A cysteine lies midway along the site, in a β-strand that the starting binder meets backbone to backbone. The target is a bacterial CinA C-terminal domain-containing protein, and the binder is an 82-residue miniprotein. All structures and outcomes here are computed, not measured, and may be mistaken.

Target sequence: MQDLTKYIHKALIKSAKTIATAESCTAGLVSNLLTQLSGSSKYFILGIVAYSNKSKQNILSIPAQLIAKKGAVSAEVARKMAQGTRKLAKSDLGIGITGIAGPTGAILNKPVGTVFIAISDKNNTICKRFIFQGNRASIRKQSALKALQLLKLVL

Starting binder: EQTYKDQEAEIEEKDGKLYAKVEPANPDYEYDLTIPLSADQPVTLPVGAKVKADVVIDGMTVTLTLKDDGKEYTWTVNLFKN

The two are predicted to dock like this:
Amino acid sequence: MQDLTKYIHKALIKSAKTIATAESCTAGLVSNLLTQLSGSSKYFILGIVAYSNKSKQNILSIPAQLIAKKGAVSAEVARKMAQGTRKLAKSDLGIGITGIAGPTGAILNKPVGTVFIAISDKNNTICKRFIFQGNRASIRKQSALKALQLLKLVL
Amino acid sequence: EQTYKDQEAEIEEKDGKLYAKVEPANPDYEYDLTIPLSADQPVTLPVGAKVKADVVIDGMTVTLTLKDDGKEYTWTVNLFKN
């Protein structure tokens, strides 16, 4: 954990890249990790905790029809979250995270632990789907860690 | 590593450079991509052409294969690195 956050901190400063987050199930854990070190304001612009469908629509400009058709826990919504927070922040990168931390909320083909994590820049957006094991607290922690691991791959 | 066969790509031009815009054919698929096409590999497809593409995503590395009437053109790029 500490080595990962330190690597990301150094890499973002060296590249002069900025980043923003939009989090649902992780509820600010990614933003918390990204801001652990002094000087993080050089790259961390804003974090949005979009914990309801209404907030995803109103703040991140995600179409209500998309949420109704695909659900808030979907690759499409995760991608739009990453893109939306990046546009709001005018940052180089955006991270979007939505998932089912449990213990309830499973739906067909999306069991508890299903989490979509997206990373976006001005041209491209990639989203990864994971199914994490464990209780609610563990799933949230694994999701935030995985988001940082994916971010490392692009820095 | 994720492989997405027979996706649809559209050839675009911006500032004199060619790109392949690839959107997911299935809404649960995990990408929204605009991939620069190297001028070193001659692509005879016109701007606006729609062609089938295979997309392989491994981490943040994408291998794009455009398929046009028996011809294949392949690029591998690391997204997001500058």

In the starting model, E30 and D32 of the binder's fourth strand form main-chain hydrogen bonds with target C127 and T125. Binder loop residues M60, L79 and F80 gather around target I126, while binder P27 rests against target K70 and E76. Each variant carries one or more swaps in the incumbent, the best binder so far.

The first variant swaps D to E at position 32, and the modelled interface deteriorates. Binder D32 pairs with the backbone of target T125, whereas the variant cannot be placed reliably on the target. Glutamate offers the same backbone and charge, so the contacts leave the decline unexplained.

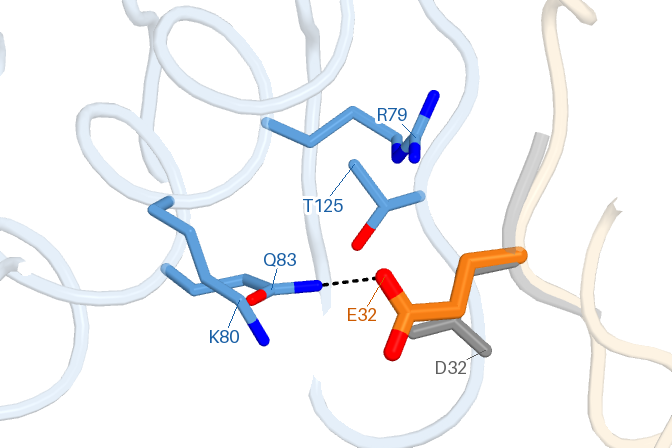
D to E at position 32, with the old side chain in gray, the new one in orange and target R79, K80, Q83 and T125 in blue. In every panel, a dashed line is a polar contact in that particular model; some don't hold up in repeat predictions, and the text doesn't count them.

Combining P to K at position 24, P to W at position 27 and Y to E at position 31 makes the modelled interface deteriorate sharply. Binder P24 and Y31 only graze the target, and P27 lies against it; after the swaps, no dependable arrangement emerges. Removing two prolines may loosen the loop, but no single swap can be blamed.

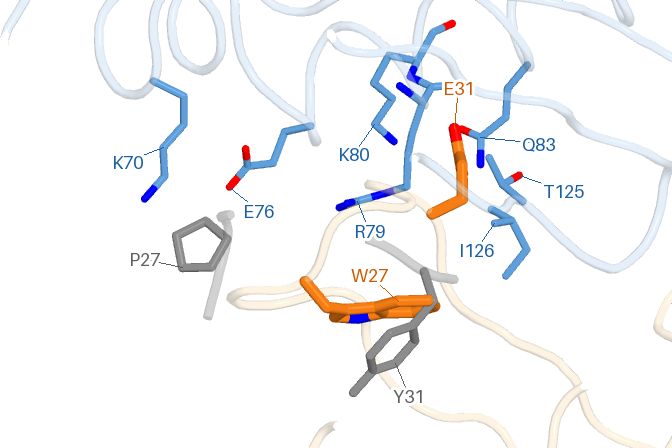
Y to E at position 31 and P to W at position 27, with the variant laid onto the earlier pose near target K70, E76, R79 and I126.

With P to K at position 27 alone, the modelled interface deteriorates. The proline's packing against target K70 and E76 gives way to an uncertain placement of the binder. A positive charge may be unwelcome near target K70, though there is no reliable pose to confirm this.

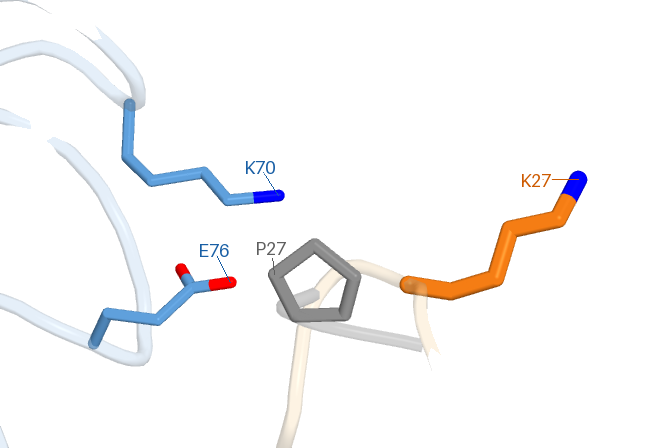
P to K at position 27, beside target K70 and E76.

The next variant joins P to E at position 27, D to E at position 32 and L to F at position 33, and the modelled interface holds level. Binder E32 adds a salt bridge to target R79 and a hydrogen bond to Q83, binder E27 makes a backbone hydrogen bond to target R129, and binder F33 stays against target N124. Losses at binder T34, L79 and K81 may offset these gains. The starting design remains the incumbent.

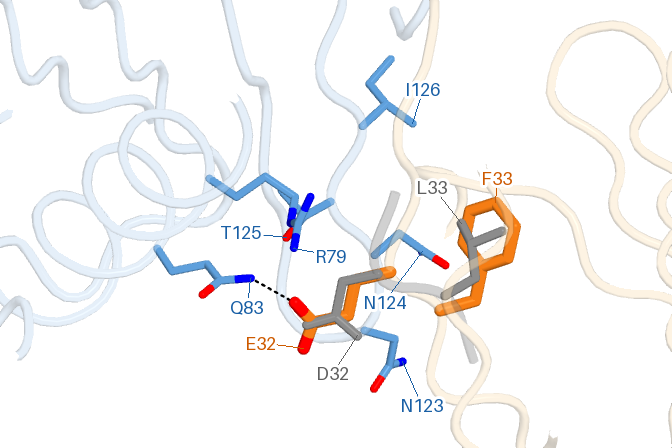
D to E at position 32 and L to F at position 33, with target R79, Q83, N124 and T125.

Swapping T to W at position 34 improves the modelled interface. The tryptophan keeps the backbone hydrogen bond to target N124, and also lies against target N123 and pairs with its main chain. Further along, binder D28 pairs with target R129 and binder Y29 hydrogen-bonds to target K128. The benefit may therefore come from better seating of the whole strand more than from the indole ring itself. The swap is carried forward.

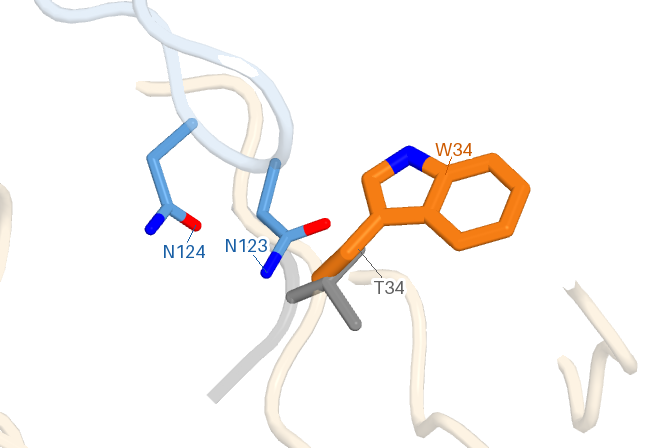
T to W at position 34, next to target N123 and N124.

After E to Y at position 30, the modelled interface improves again. Binder E30 forms a salt bridge with target R79 but also sits near the like charge of target E76. Tyrosine retains the backbone pairing with target C127 and packs against A75, F116 and the cysteine itself. A neutral ring plausibly suits this nonpolar patch between opposite charges, and the variant becomes the incumbent.

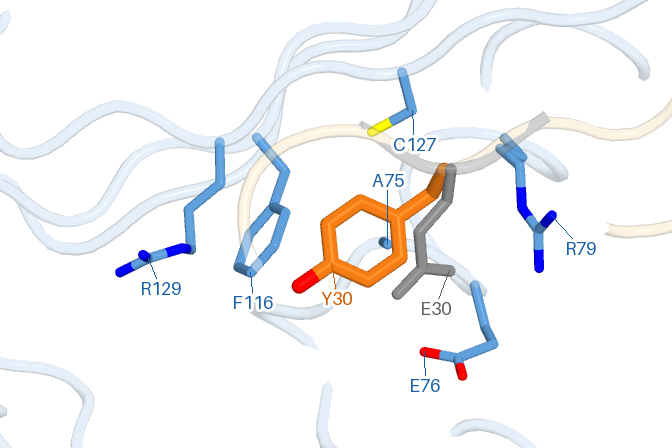
E to Y at position 30, among target A75, E76, R79, F116 and C127.

On this background, D to E at position 32 leaves the modelled interface essentially unchanged. Either acid hydrogen-bonds to target Q83 and pairs with the backbone of T125. The earlier penalty for this swap thus seems to depend on context, perhaps because the strand is now better anchored. The incumbent keeps D32.

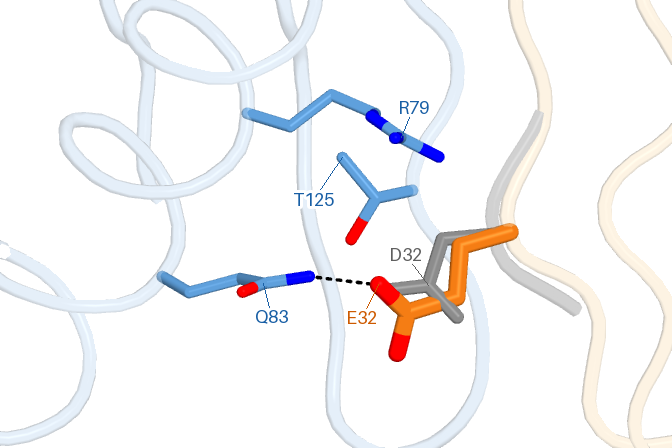
D to E at position 32, with target R79, Q83 and T125.

Together, Y to D at position 29, M to N at position 60 and L to I at position 79 cause a large deterioration in the modelled interface. In the incumbent, Y29 engages target K128, M60 covers target I126 and V154, and L79 touches target N124. The variant finds no trustworthy pose. Losing aromatic and nonpolar surface is a plausible cause, although the swaps are not separated.

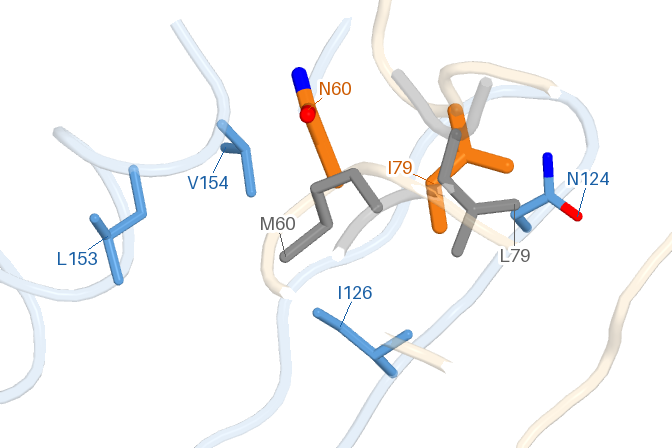
M to N at position 60 and L to I at position 79, near target N124, I126, L153 and V154.

With P to L at position 27, Y to R at position 30 and L to F at position 79, the modelled interface deteriorates steeply. Binder R30 gains a salt bridge to target E76, but approaches the positive target R79 and gives up the tyrosine's packing on the nonpolar patch. Binder L27 trades a backbone hydrogen bond to target R129 for packing, and binder F79 still touches target N124. The arginine is a reasonable suspect, but its effect is not isolated.

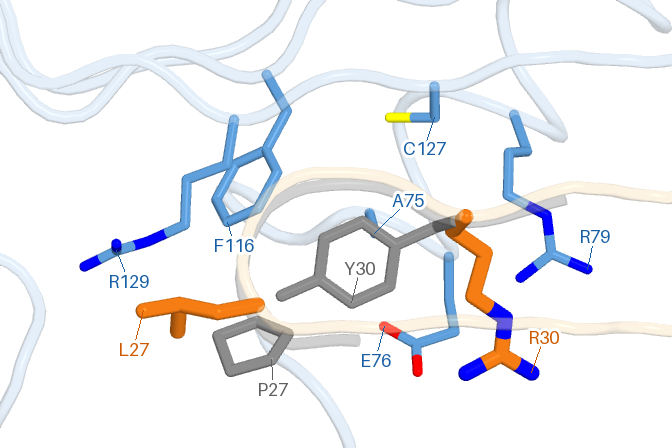
Y to R at position 30 and P to L at position 27, with target A75, E76, R79, F116, C127 and R129.

A variant with Y to E at position 29, W to T at position 34 and F to Y at position 80 leaves the modelled interface about where it was. Binder E29 still lies against target K128 but lacks the hydrogen bond. Binder T34 preserves the strand pairing and adds a hydrogen bond to the backbone of target N123. Binder Y80 bonds to the backbones of target I119 and I126 while losing contact with L93 and S120. Gains and losses may cancel, and the incumbent stands.

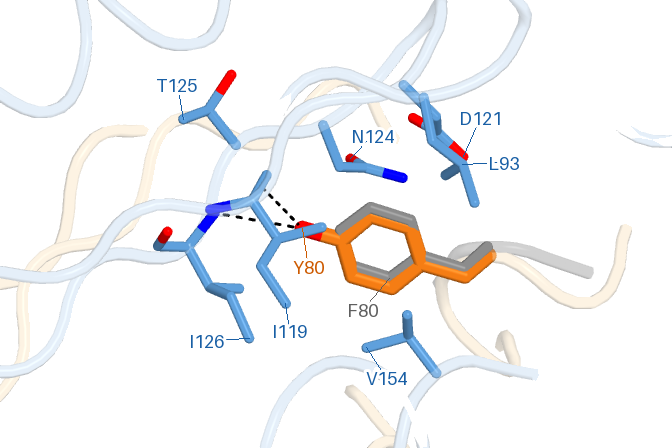
F to Y at position 80, among target L93, I119, D121, I126 and V154.

The swap of I to Y at position 35 makes the modelled interface deteriorate greatly. The isoleucine only brushes target N124, and the tyrosine has no consistent partner on the target, so direct contacts explain little. The larger ring might disturb the binder's own packing.

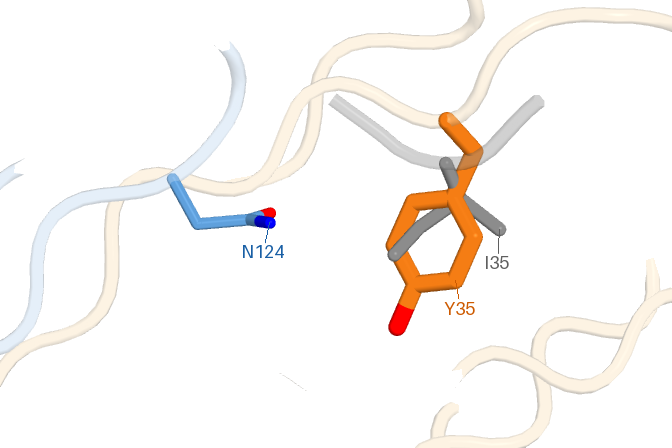
I to Y at position 35, near target N124.

For L to H at position 33, the modelled interface deteriorates severely. Histidine keeps the leucine's contact with target N124 and adds hydrogen bonds to it and to the backbone of N123. Elsewhere, binder Y29, Y31 and D32 lose hydrogen bonds to target K128, R79 and Q83, although D32 gains a salt bridge to R79. The new local bonds may come at the price of a shifted strand.

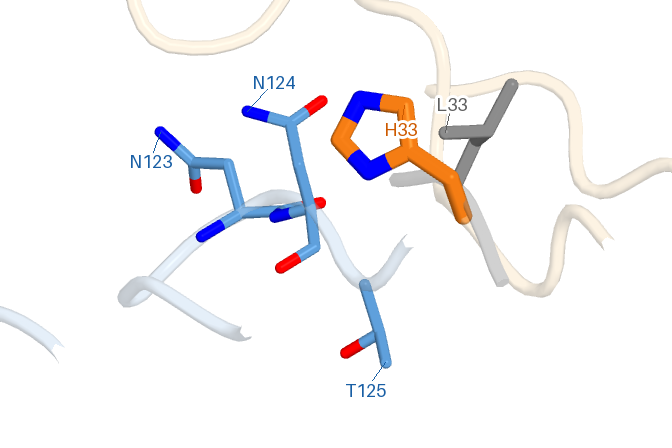
L to H at position 33, beside target N123, N124 and T125.

Changing F to W at position 80 brings a large deterioration of the modelled interface. Binder F80 occupies a pocket lined by target L93, I119, S120, D121, I126 and V154. Tryptophan keeps most of these neighbours but loses target L93 and touches N124, suggesting that the bulkier ring seats less well.

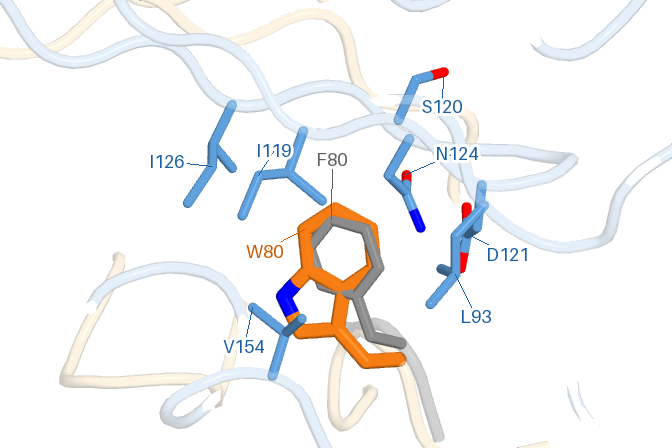
F to W at position 80, with target L93, I119, N124, I126 and V154.

When P to D at position 27, W to T at position 34 and L to I at position 79 are combined, the modelled interface improves. Binder T34 retains the tryptophan's contacts and adds a hydrogen bond to the backbone of target N123. Binder D27 keeps the backbone bond to target R129, whose charge may favor a nearby acid, and binder F80 joins I79 against target N124. No swap can be credited alone, and all three pass into the incumbent.

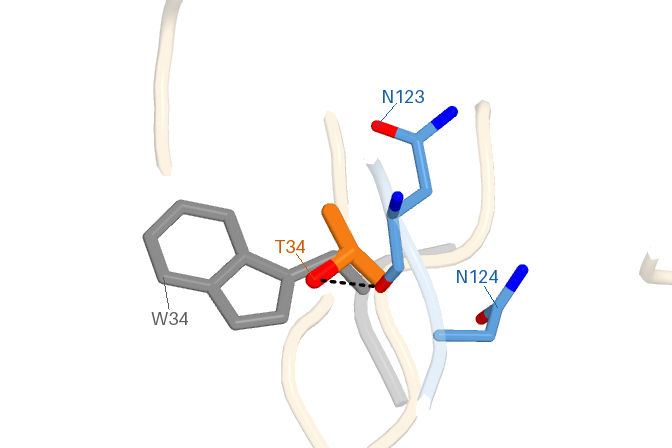
W to T at position 34, next to target N123 and N124.

On swapping Y to T at position 29, the modelled interface deteriorates sharply. Tyrosine both lies against target K128 and hydrogen-bonds to it, whereas threonine only skims target A75, E76 and R79. The salt bridge from binder D28 to target R129 also disappears, as does the contact of binder F80 with target L93. A side chain long enough to reach the lysine may help hold the binder in position.

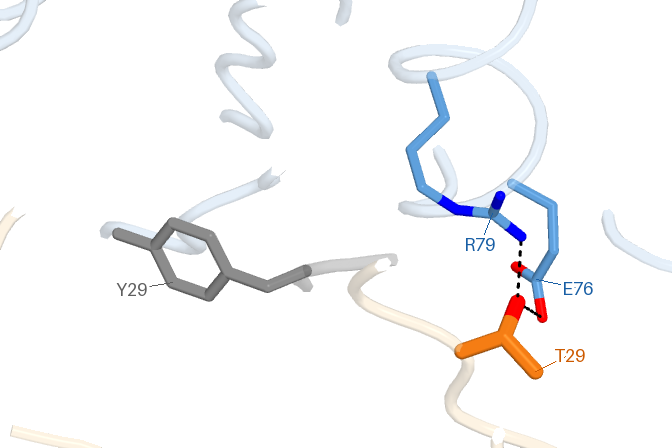
Y to T at position 29, with the old binder laid onto the new pose near target E76 and R79.

With L to Y at position 33, the modelled interface deteriorates heavily. Tyrosine maintains the contact with target N124 and also reaches I126, so the contacts do not account for the result. Both histidine and tyrosine fare badly here, while phenylalanine appears in a neutral combination, which hints that polar rings are poorly tolerated.

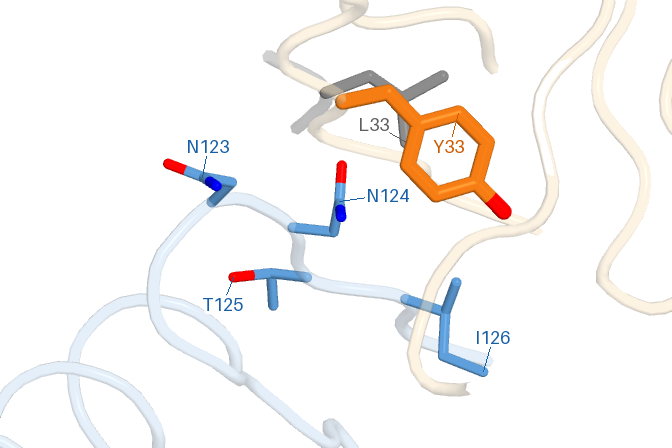
L to Y at position 33, beside target N123, N124, T125 and I126.

The swap of F to E at position 80 makes the modelled interface deteriorate drastically. Phenylalanine fills the pocket around target L93, I119, I126 and V154; with glutamate, the binder has no reliable placement. Burying a charge among these nonpolar residues, close to the acidic target D121, is probably costly.

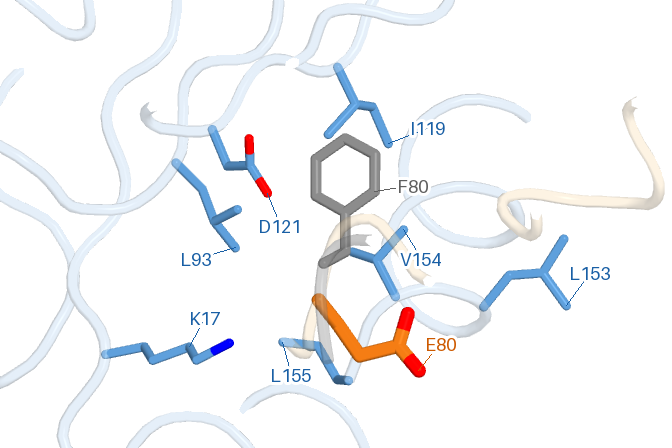
F to E at position 80, among target K17, L93, I119, D121 and V154.

The best design overall carries P to D at position 27, E to Y at position 30 and L to I at position 79, with position 34 back at its original threonine. Its modelled interface is confidently predicted and greatly improved over the start.

Final binder: EQTYKDQEAEIEEKDGKLYAKVEPANDDYYYDLTIPLSADQPVTLPVGAKVKADVVIDGMTVTLTLKDDGKEYTWTVNIFKN

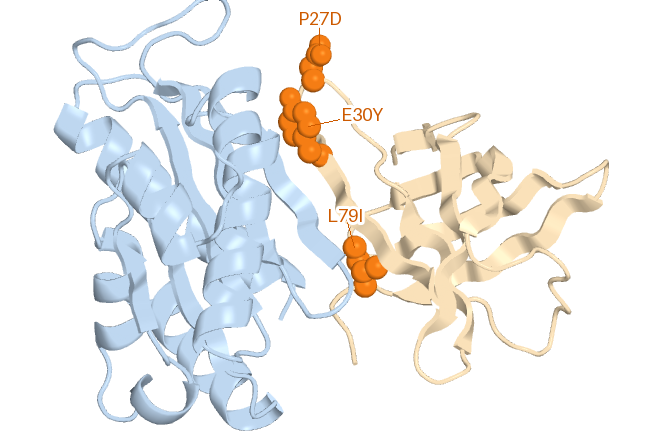
The whole final complex, with the target in pale blue, the binder in pale orange and the side chains that differ from the start as orange spheres.

The predictions favor a binder that runs alongside target N123 to R129, with binder positions 28, 30, 32 and 34 pairing backbone to backbone. Position 30 does best with a neutral aromatic ring over target A75, F116 and C127, and position 29 with a tyrosine reaching target K128. Acids at binder positions 27 and 28 appear to suit target R129. Once the strand is well seated, position 32 accepts either acid, and position 34 threonine or tryptophan. Beside the strand, binder position 80 favors a phenylalanine-sized ring in the pocket formed by target L93, I119, I126 and V154, with nonpolar side chains retained at binder positions 33, 35, 60 and 79.

The predictions disfavor an acid or a larger ring at position 80, polar rings at 33 and 35, a short side chain at 29, lysine at 27, and probably either charge at 30. Added hydrogen bonds or salt bridges do not by themselves improve the modelled interface, which fares best when the strand pairing and the aromatic packing are preserved together.